# Substitutions in a nanobody against an anti-sigma factor antagonist

The target, an anti-sigma factor antagonist from Streptosporangiaceae (possibly a single domain of it): MTVLAPAPSGGADVLTVATVHLTGEIDVFTSHALRRRLMRALPAGAGLLIVDLSAVSFCDASGLAVLVGIQRRARPRGVALTLKAPRPLMTTLLRVTGLDRVLTVVP

The starting nanobody: EVQLVESGGGVVQPGRSLRLSCAASGFTLSDYGMHWVRQAPGKGLEWIGYIFTDGTTTYNPSLKSLVTISRDDSTNTLYLQMNSLRAEDTAIYYCAKETGVPGTDFTIYYADYWGKGTLVTVSS

Structure prediction before any mutation:
Amino acid sequence: MTVLAPAPSGGADVLTVATVHLTGEIDVFTSHALRRRLMRALPAGAGLLIVDLSAVSFCDASGLAVLVGIQRRARPRGVALTLKAPRPLMTTLLRVTGLDRVLTVVP
Amino acid sequence: EVQLVESGGGVVQPGRSLRLSCAASGFTLSDYGMHWVRQAPGKGLEWIGYIFTDGTTTYNPSLKSLVTISRDDSTNTLYLQMNSLRAEDTAIYYCAKETGVPGTDFTIYYADYWGKGTLVTVSS
Repeated sequence: MTVLAPAPSGGADVLTVATVHLTGEIDVFTSHALRRRLMRALPAGAGLLIVDLSAVSFCDASGLAVLVGIQRRARPRGVALTLKAPRPLMTTLLRVTGLDRVLTVVP
Repeated sequence: EVQLVESGGGVVQPGRSLRLSCAASGFTLSDYGMHWVRQAPGKGLEWIGYIFTDGTTTYNPSLKSLVTISRDDSTNTLYLQMNSLRAEDTAIYYCAKETGVPGTDFTIYYADYWGKGTLVTVSS
């Protein structure tokens, strides 16, 4: 744990932002590797995991399930999950599934 | 020479609003992601929100309806607007600057500079 001024005596929490830039297609064939990658990126304590979707051309239900699962894992750690810059197709997918009310999405 | 100075704290009544300021010097505020964080008495750090370099913001879901982060590049100042304050919002509020450290699989940024904090007390 590390905090700068005003630093607590002796030690501090680390506030981290991890950004994962995804590309291409997210589907049943790529979802397991994606899950492992996002779990590895997930901050150990309070922080933020940003998943950059600006270069993602396709995402199916298996990809969405990974993102929901990562959010569930992030909550006990105090880590917020933010989806950044999804393309219109993915924005529509999030809306019709209702996941835009569950996952945090920003432009 | 990096410095962050929070201000605007004080005693406020429940239901009121308060705007906190974070004056930055030694760096250009818009070149880095910035956080607001708070620590209530006897509690750990609670992340409030973050502003991207492009001005986009994201918030702790439990606080989303109560807070707004903004930035004034001409005065190099970060703001936290808080509305409908409750006793549970009593805390020391900090702004924090991040610096990136590239990882092997992803980019990790740390909050490496913090302000001294400003105390907000919400009481009747």

The site spanned target strands carrying V17, T19, L48, I50, T82 and K84, a loop bearing L15, and a helix presenting R37, R40 and A41. The nanobody's CDR3 loop paired backbone to backbone with target L15, V17 and T19 and reached the helix, while CDR2 and framework W47 lay against the strands. Numbering is sequential along each chain and follows no antibody scheme.

All structures and binding changes here were computed, not measured. Each round altered the parent, meaning the best design so far.

## Round 1: T57->L

In CDR2, T57 only grazed target V106. Leucine was predicted to be tolerated, and the parent was kept. L57 remained just as peripheral, so its extra hydrophobic surface probably had little to cover.

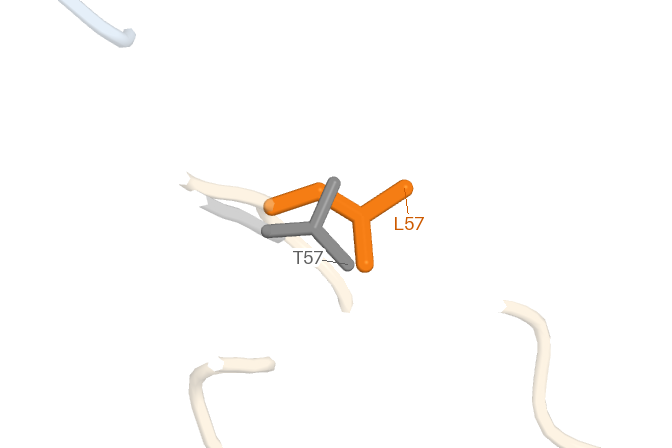
T57->L, with the old side chain gray and the new one orange; target residues, otherwise blue, are too distant to appear. Each close-up shows one of several predicted models, with close polar atoms joined by dashes; the text follows the consensus of the predictions, so the two can differ.

## Round 2: T56->S

Binder T56 hydrogen-bonded to target K84 and rested against target V106. Serine brought a predicted gain and was carried forward. Lacking threonine's methyl group, it kept the hydrogen bond but lost the V106 contact, while binder Y113 met target T2. The hydroxyl seemed sufficient here, though these contacts did not clearly explain the gain.

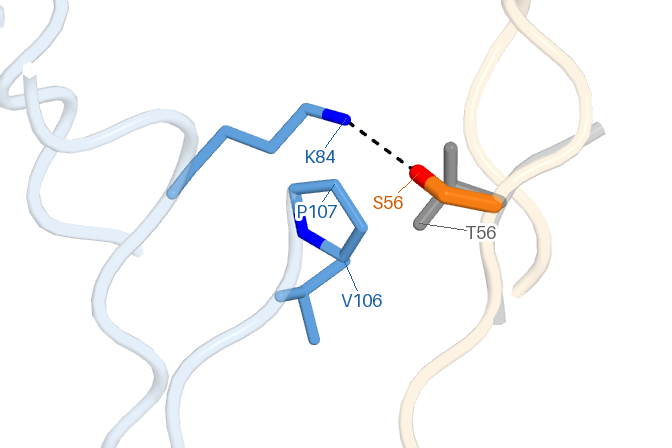
T56->S beside target K84, V106 and P107.

## Round 3: F52->Y/D54->E

In CDR2, F52 lay against target I50, K84 and V106, and D54 formed a salt bridge with that lysine. The variant was expected to be a much weaker binder. It could not be placed reliably on the target. A hydroxyl in a largely nonpolar patch or an overlong acidic side chain might have been responsible.

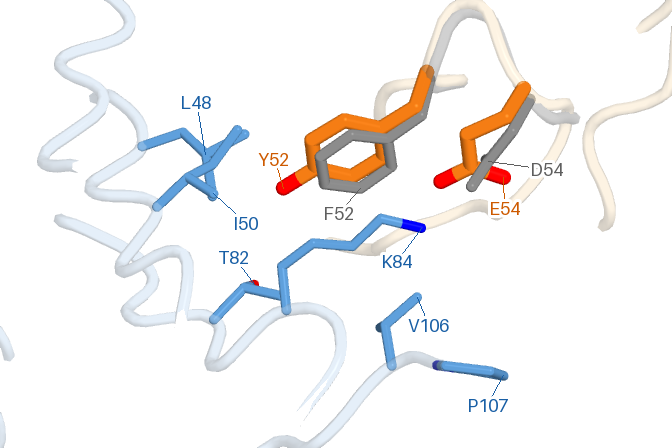
F52->Y/D54->E overlaid on the parent's pose, near target I50, K84 and V106.

## Round 4: F106->Y/A111->L

In CDR3, F106 nestled against target V20, R40 and A41, while A111 touched target L15. The pair was predicted to be damaging. Y106 lost the R40 contact, and L111 reached nothing beyond L15. Either enlarged side chain may have fitted less well.

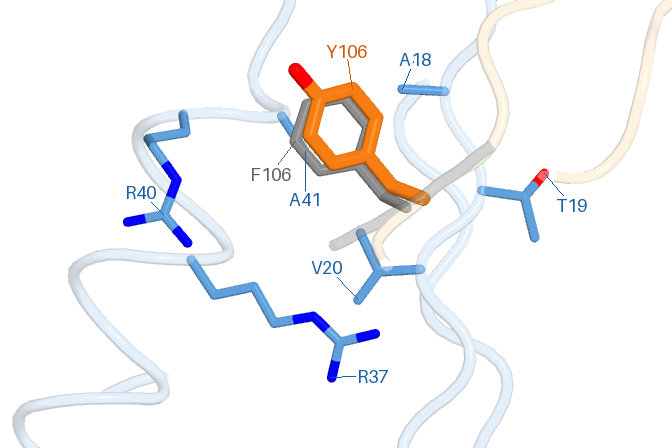
F106->Y among target V20, R37, R40 and A41.

## Round 5: T107->I

Binder T107 shared a backbone hydrogen bond with target T19. Isoleucine gave a predicted loss. That bond survived, but binder A111 and Y113 lost their contacts with target L15 and T2, respectively. The position may have preferred a polar side chain.

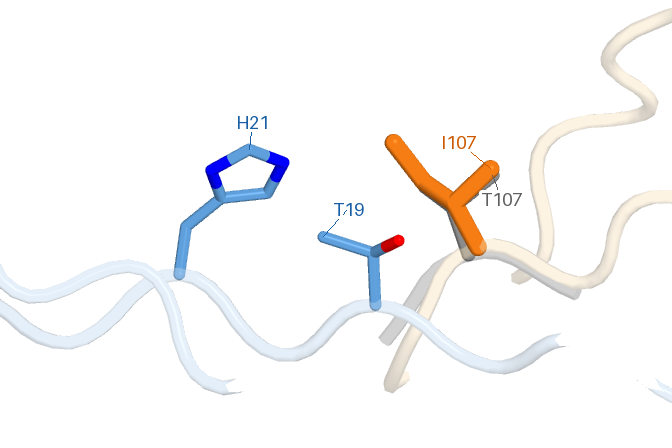
T107->I beside target T19 and H21.

## Round 6: T107->D/I108->T

Next to T107 and its backbone bond with target T19, binder I108 brushed target T16 and V17. Replacing both was predicted to be advantageous, and the variant became the parent. D107 retained the backbone pairing and added a hydrogen bond to target H21, while binder D105 settled against target R37. T108 stayed marginal. A carboxylate suits a histidine partner, making the new bond a plausible reason, although neither substitution was tested alone.

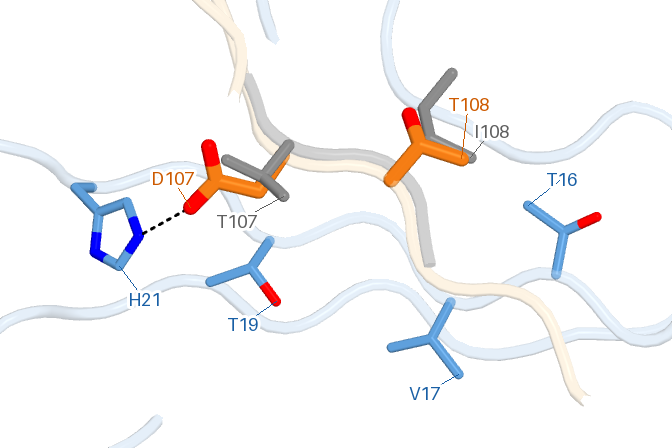
T107->D/I108->T along target T16, V17, T19 and H21.

## Round 7: D112->T

D112, late in CDR3, had no persistent partner on the target. The threonine variant was expected to be a stronger binder and took over as parent. T112 only skimmed target A5 and P6, too lightly to explain the result. Removing a charge near the interface may have lowered the cost of shedding water on binding.

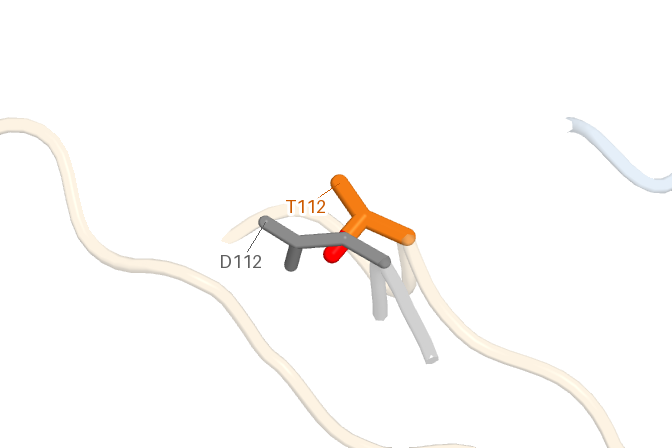
D112->T, with no target residue near enough to draw.

## Round 8: D107->V/T112->D

Binder D107 bonded to target T19 and H21, and T112 lay at the fringe of target A5 and P6. A large predicted loss followed their replacement. V107 kept the backbone bond but could not hydrogen-bond to H21, and D112 again lacked a steady partner. Both probably contributed, since the second substitution undid the previous round.

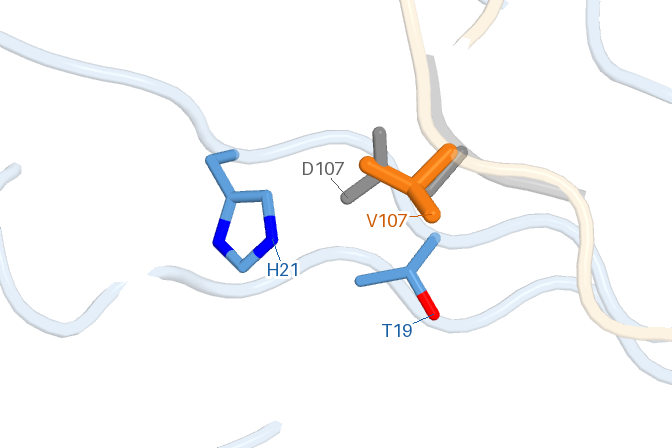
D107->V facing target T19 and H21.

## Round 9: S56->R/E98->L

Binder S56 hydrogen-bonded to target K84, whereas E98 in CDR3 scarcely reached target V17. Together the substitutions were predicted to be severely damaging, and no dependable model of the complex emerged. Arginine beside a lysine could have been repelled, or losing E98 could have unsettled CDR3.

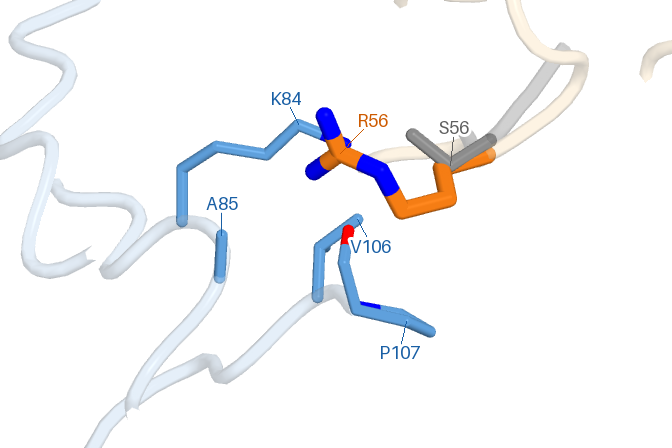
S56->R superimposed on the parent's pose, near target K84, A85, V106 and P107.

## Round 10: F52->W

Binder F52 covered target I50, K84 and V106. With tryptophan there, the nanobody was expected to be a far weaker binder. Its placement was too uncertain to assign contacts. This single substitution suggested that the patch had room for a phenyl ring and little more, consistent with round 3.

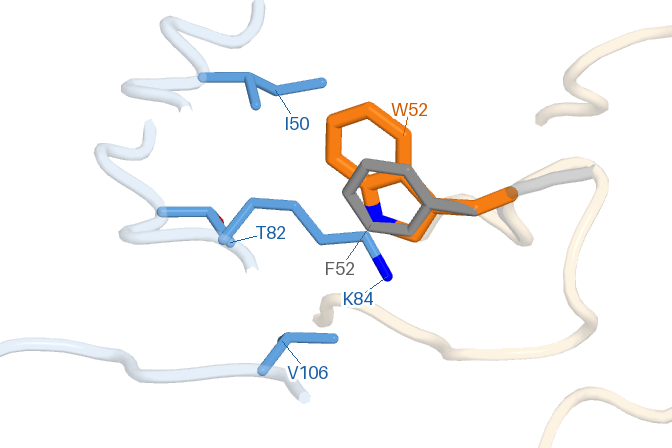
F52->W laid onto the parent's pose, with target I50, T82, K84 and V106.

## Round 11: Y113->V

In the parent, Y113 of CDR3 made no lasting contact with the target. Valine was predicted to be neutral and was not adopted. It found no partner either, suggesting that the aromatic ring was dispensable.

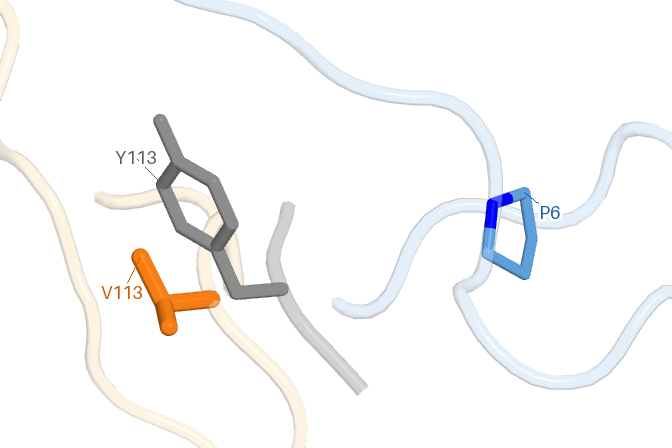
Y113->V near target P6.

## Round 12: T58->H

T58 in CDR2 sat against target L48 and T82 and hydrogen-bonded to the latter. Histidine caused a large predicted loss. A hydrogen bond to T82 remained, but the packing disappeared and the nanobody shifted, separating its W47 from target A80 and its A111 from target L15. The ring was probably too bulky for this close approach.

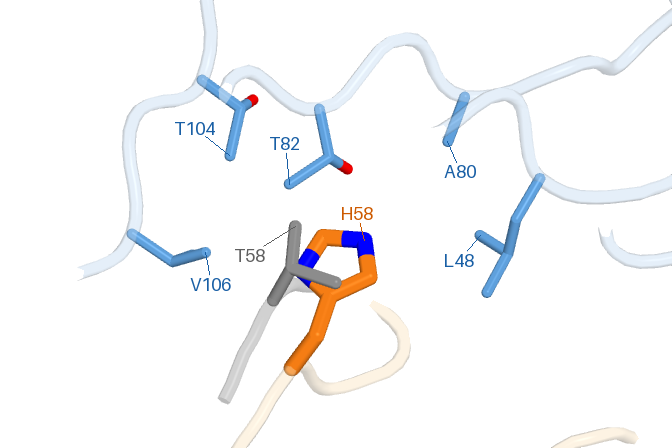
T58->H among target L48, A80 and T82.

## Round 13: F106->R/Y109->L

Binder F106 contacted target V20, R40 and A41, while Y109 both leaned on target V17 and paired with its backbone. This combination was predicted to be highly damaging. R106 merely grazed target T19, and L109 kept only the backbone bond. The nanobody moved, breaking the bonds from its D105 to target R37 and R40 and from its D107 to target T19. A positive charge near two target arginines was a plausible cause, though the lost Y109 ring may also have mattered.

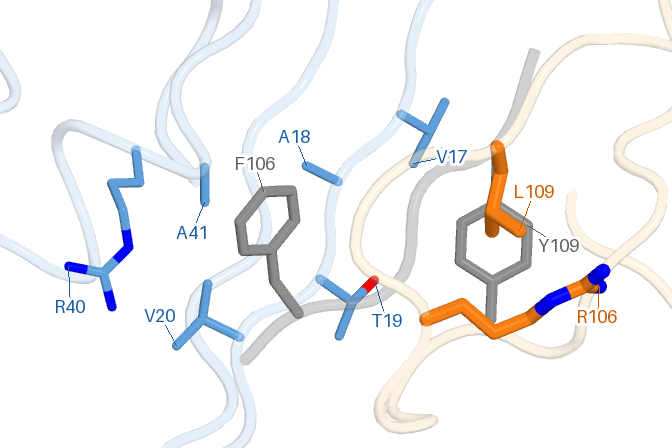
F106->R/Y109->L with target V17, T19, V20, R40 and A41.

## Round 14: Y109->A/T112->Y

Binder Y109 held target V17 through packing and a backbone bond; T112 lightly touched target A5 and P6. The predicted loss was large. A109 retained only the backbone bond, while Y112 lay against target L15 and V17 and hydrogen-bonded to the V17 backbone. Either these new contacts could not replace the ring at 109, or the bulk at 112 carried its own cost.

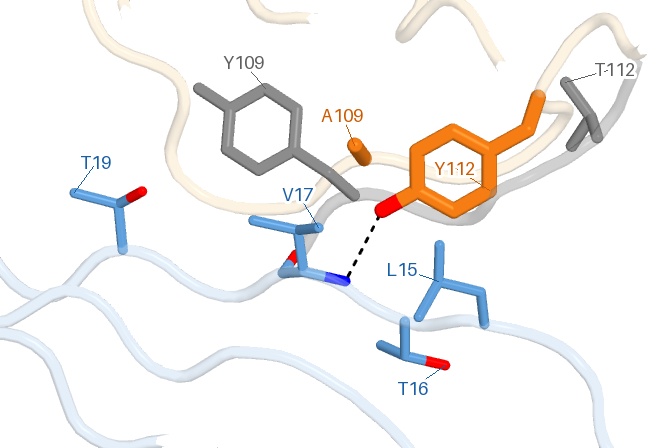
Y109->A/T112->Y along target L15, T16, V17 and T19.

## Round 15: H35->W/D105->E

H35 in CDR1 touched target L15. D105 in CDR3 rested on target R37, made a backbone hydrogen bond with it, and formed a salt bridge with target R40. The substitutions were predicted to be tolerated, leaving the parent in place. E105 preserved those interactions, W35 additionally reached target V17 and L48, and binder Q39 bonded to the backbone of target S9. However, packing was lost between binder T58 and target T82, and between binder A111 and target L15, so the effects may have cancelled.

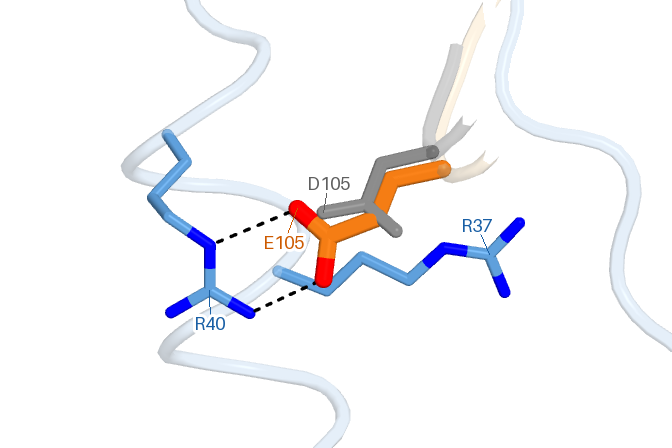
D105->E beside target R37 and R40.

## Round 16: D105->Y

Binder D105 engaged both R37 and R40 on the target helix. The tyrosine variant was expected to be a weaker binder. It kept the backbone hydrogen bond but lost the R37 packing and the R40 salt bridge. Alongside the tolerated glutamate, this pointed to a preference for negative charge.

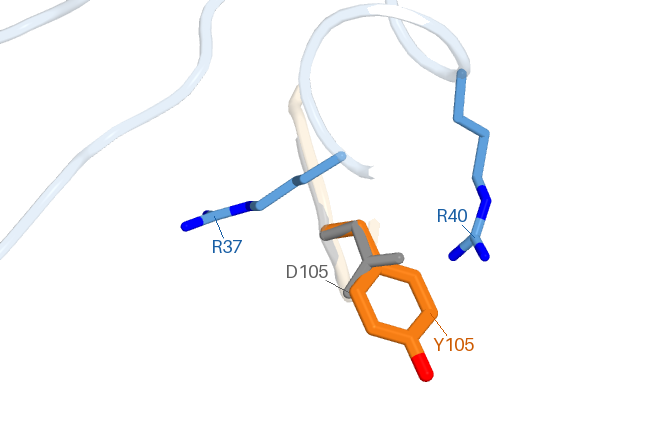
D105->Y beside target R37 and R40.

## Round 17: Y50->V/Y110->D

Y50 in CDR2 covered target V17 and L48, and Y110 in CDR3 covered target V14 and T16. Exchanging both produced a large predicted loss, with no trustworthy arrangement of the complex. Removing aromatic cover from these mostly nonpolar residues was the likely cause, but the share of each substitution remained unknown.

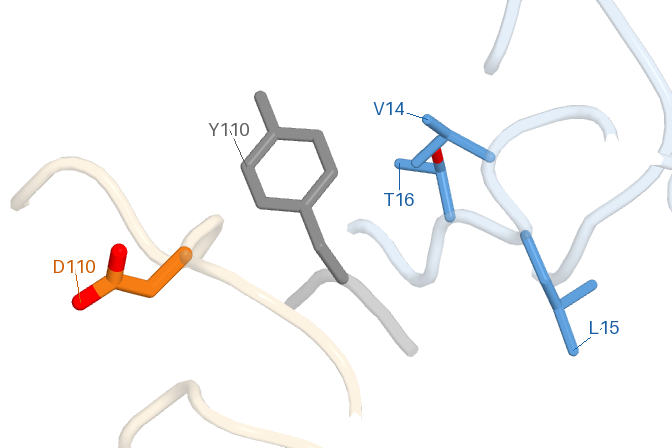
Y110->D overlaid on the parent's pose, near target V14, L15 and T16.

## Round 18: D107->I

Binder D107 paired with the backbone of target T19 and hydrogen-bonded to target H21. Isoleucine was predicted to be strongly damaging. The backbone pairing persisted and binder Y50 gained contact with target I50, but the H21 bond vanished. As a lone substitution, this supported a preference for a polar partner to H21, in line with rounds 5, 6 and 8.

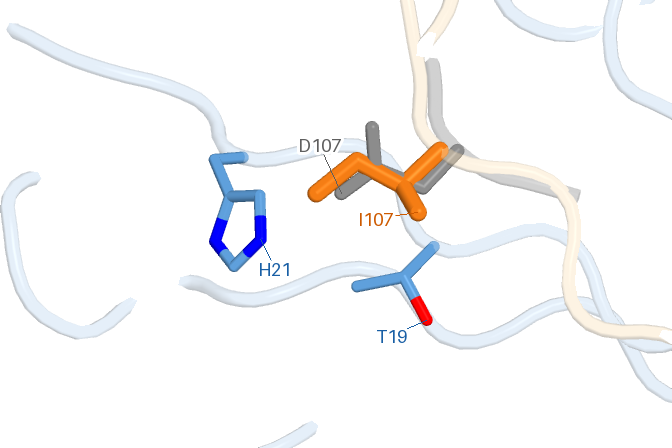
D107->I facing target T19 and H21.

## The resulting design

The best design came from round 7 and carried T56->S/T107->D/I108->T/D112->T. It was expected to be a much stronger binder than the starting nanobody, and its interface was modelled with confidence.

Its sequence: EVQLVESGGGVVQPGRSLRLSCAASGFTLSDYGMHWVRQAPGKGLEWIGYIFTDGSTTYNPSLKSLVTISRDDSTNTLYLQMNSLRAEDTAIYYCAKETGVPGTDFDTYYATYWGKGTLVTVSS

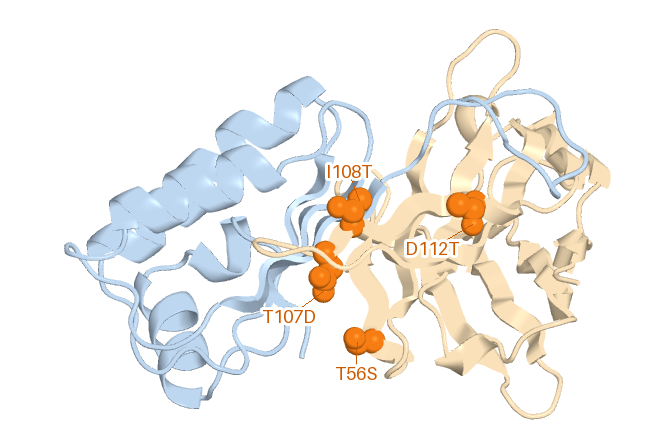
The final complex, with the target pale blue, the nanobody pale orange and the substituted side chains as orange spheres.

## What this target wants from a binder

The predictions favored a CDR3 paired with the backbone of target L15, V17 and T19, with side chains matched to their neighbors. That meant an acid at binder position 105 for target R40, phenylalanine at 106 against target V20 and the helix, and aspartate at 107 for target H21. Threonine was preferred to aspartate at 112. Binder tyrosines 50, 109 and 110 also appeared worth keeping, although they, like F106, were changed only in paired substitutions.

In CDR2, the predictions favored a close fit: F52 on target I50 and V106, D54 and a small S56 beside target K84, and T58 against target L48 and T82. Binder positions 57 and 113 accepted the substitutions tried. The changes to avoid, on these predictions, were larger rings at 52 or 58, a hydrophobic side chain at 107 and loss of the charge at 105, along with, less certainly, arginine near the target's basic residues.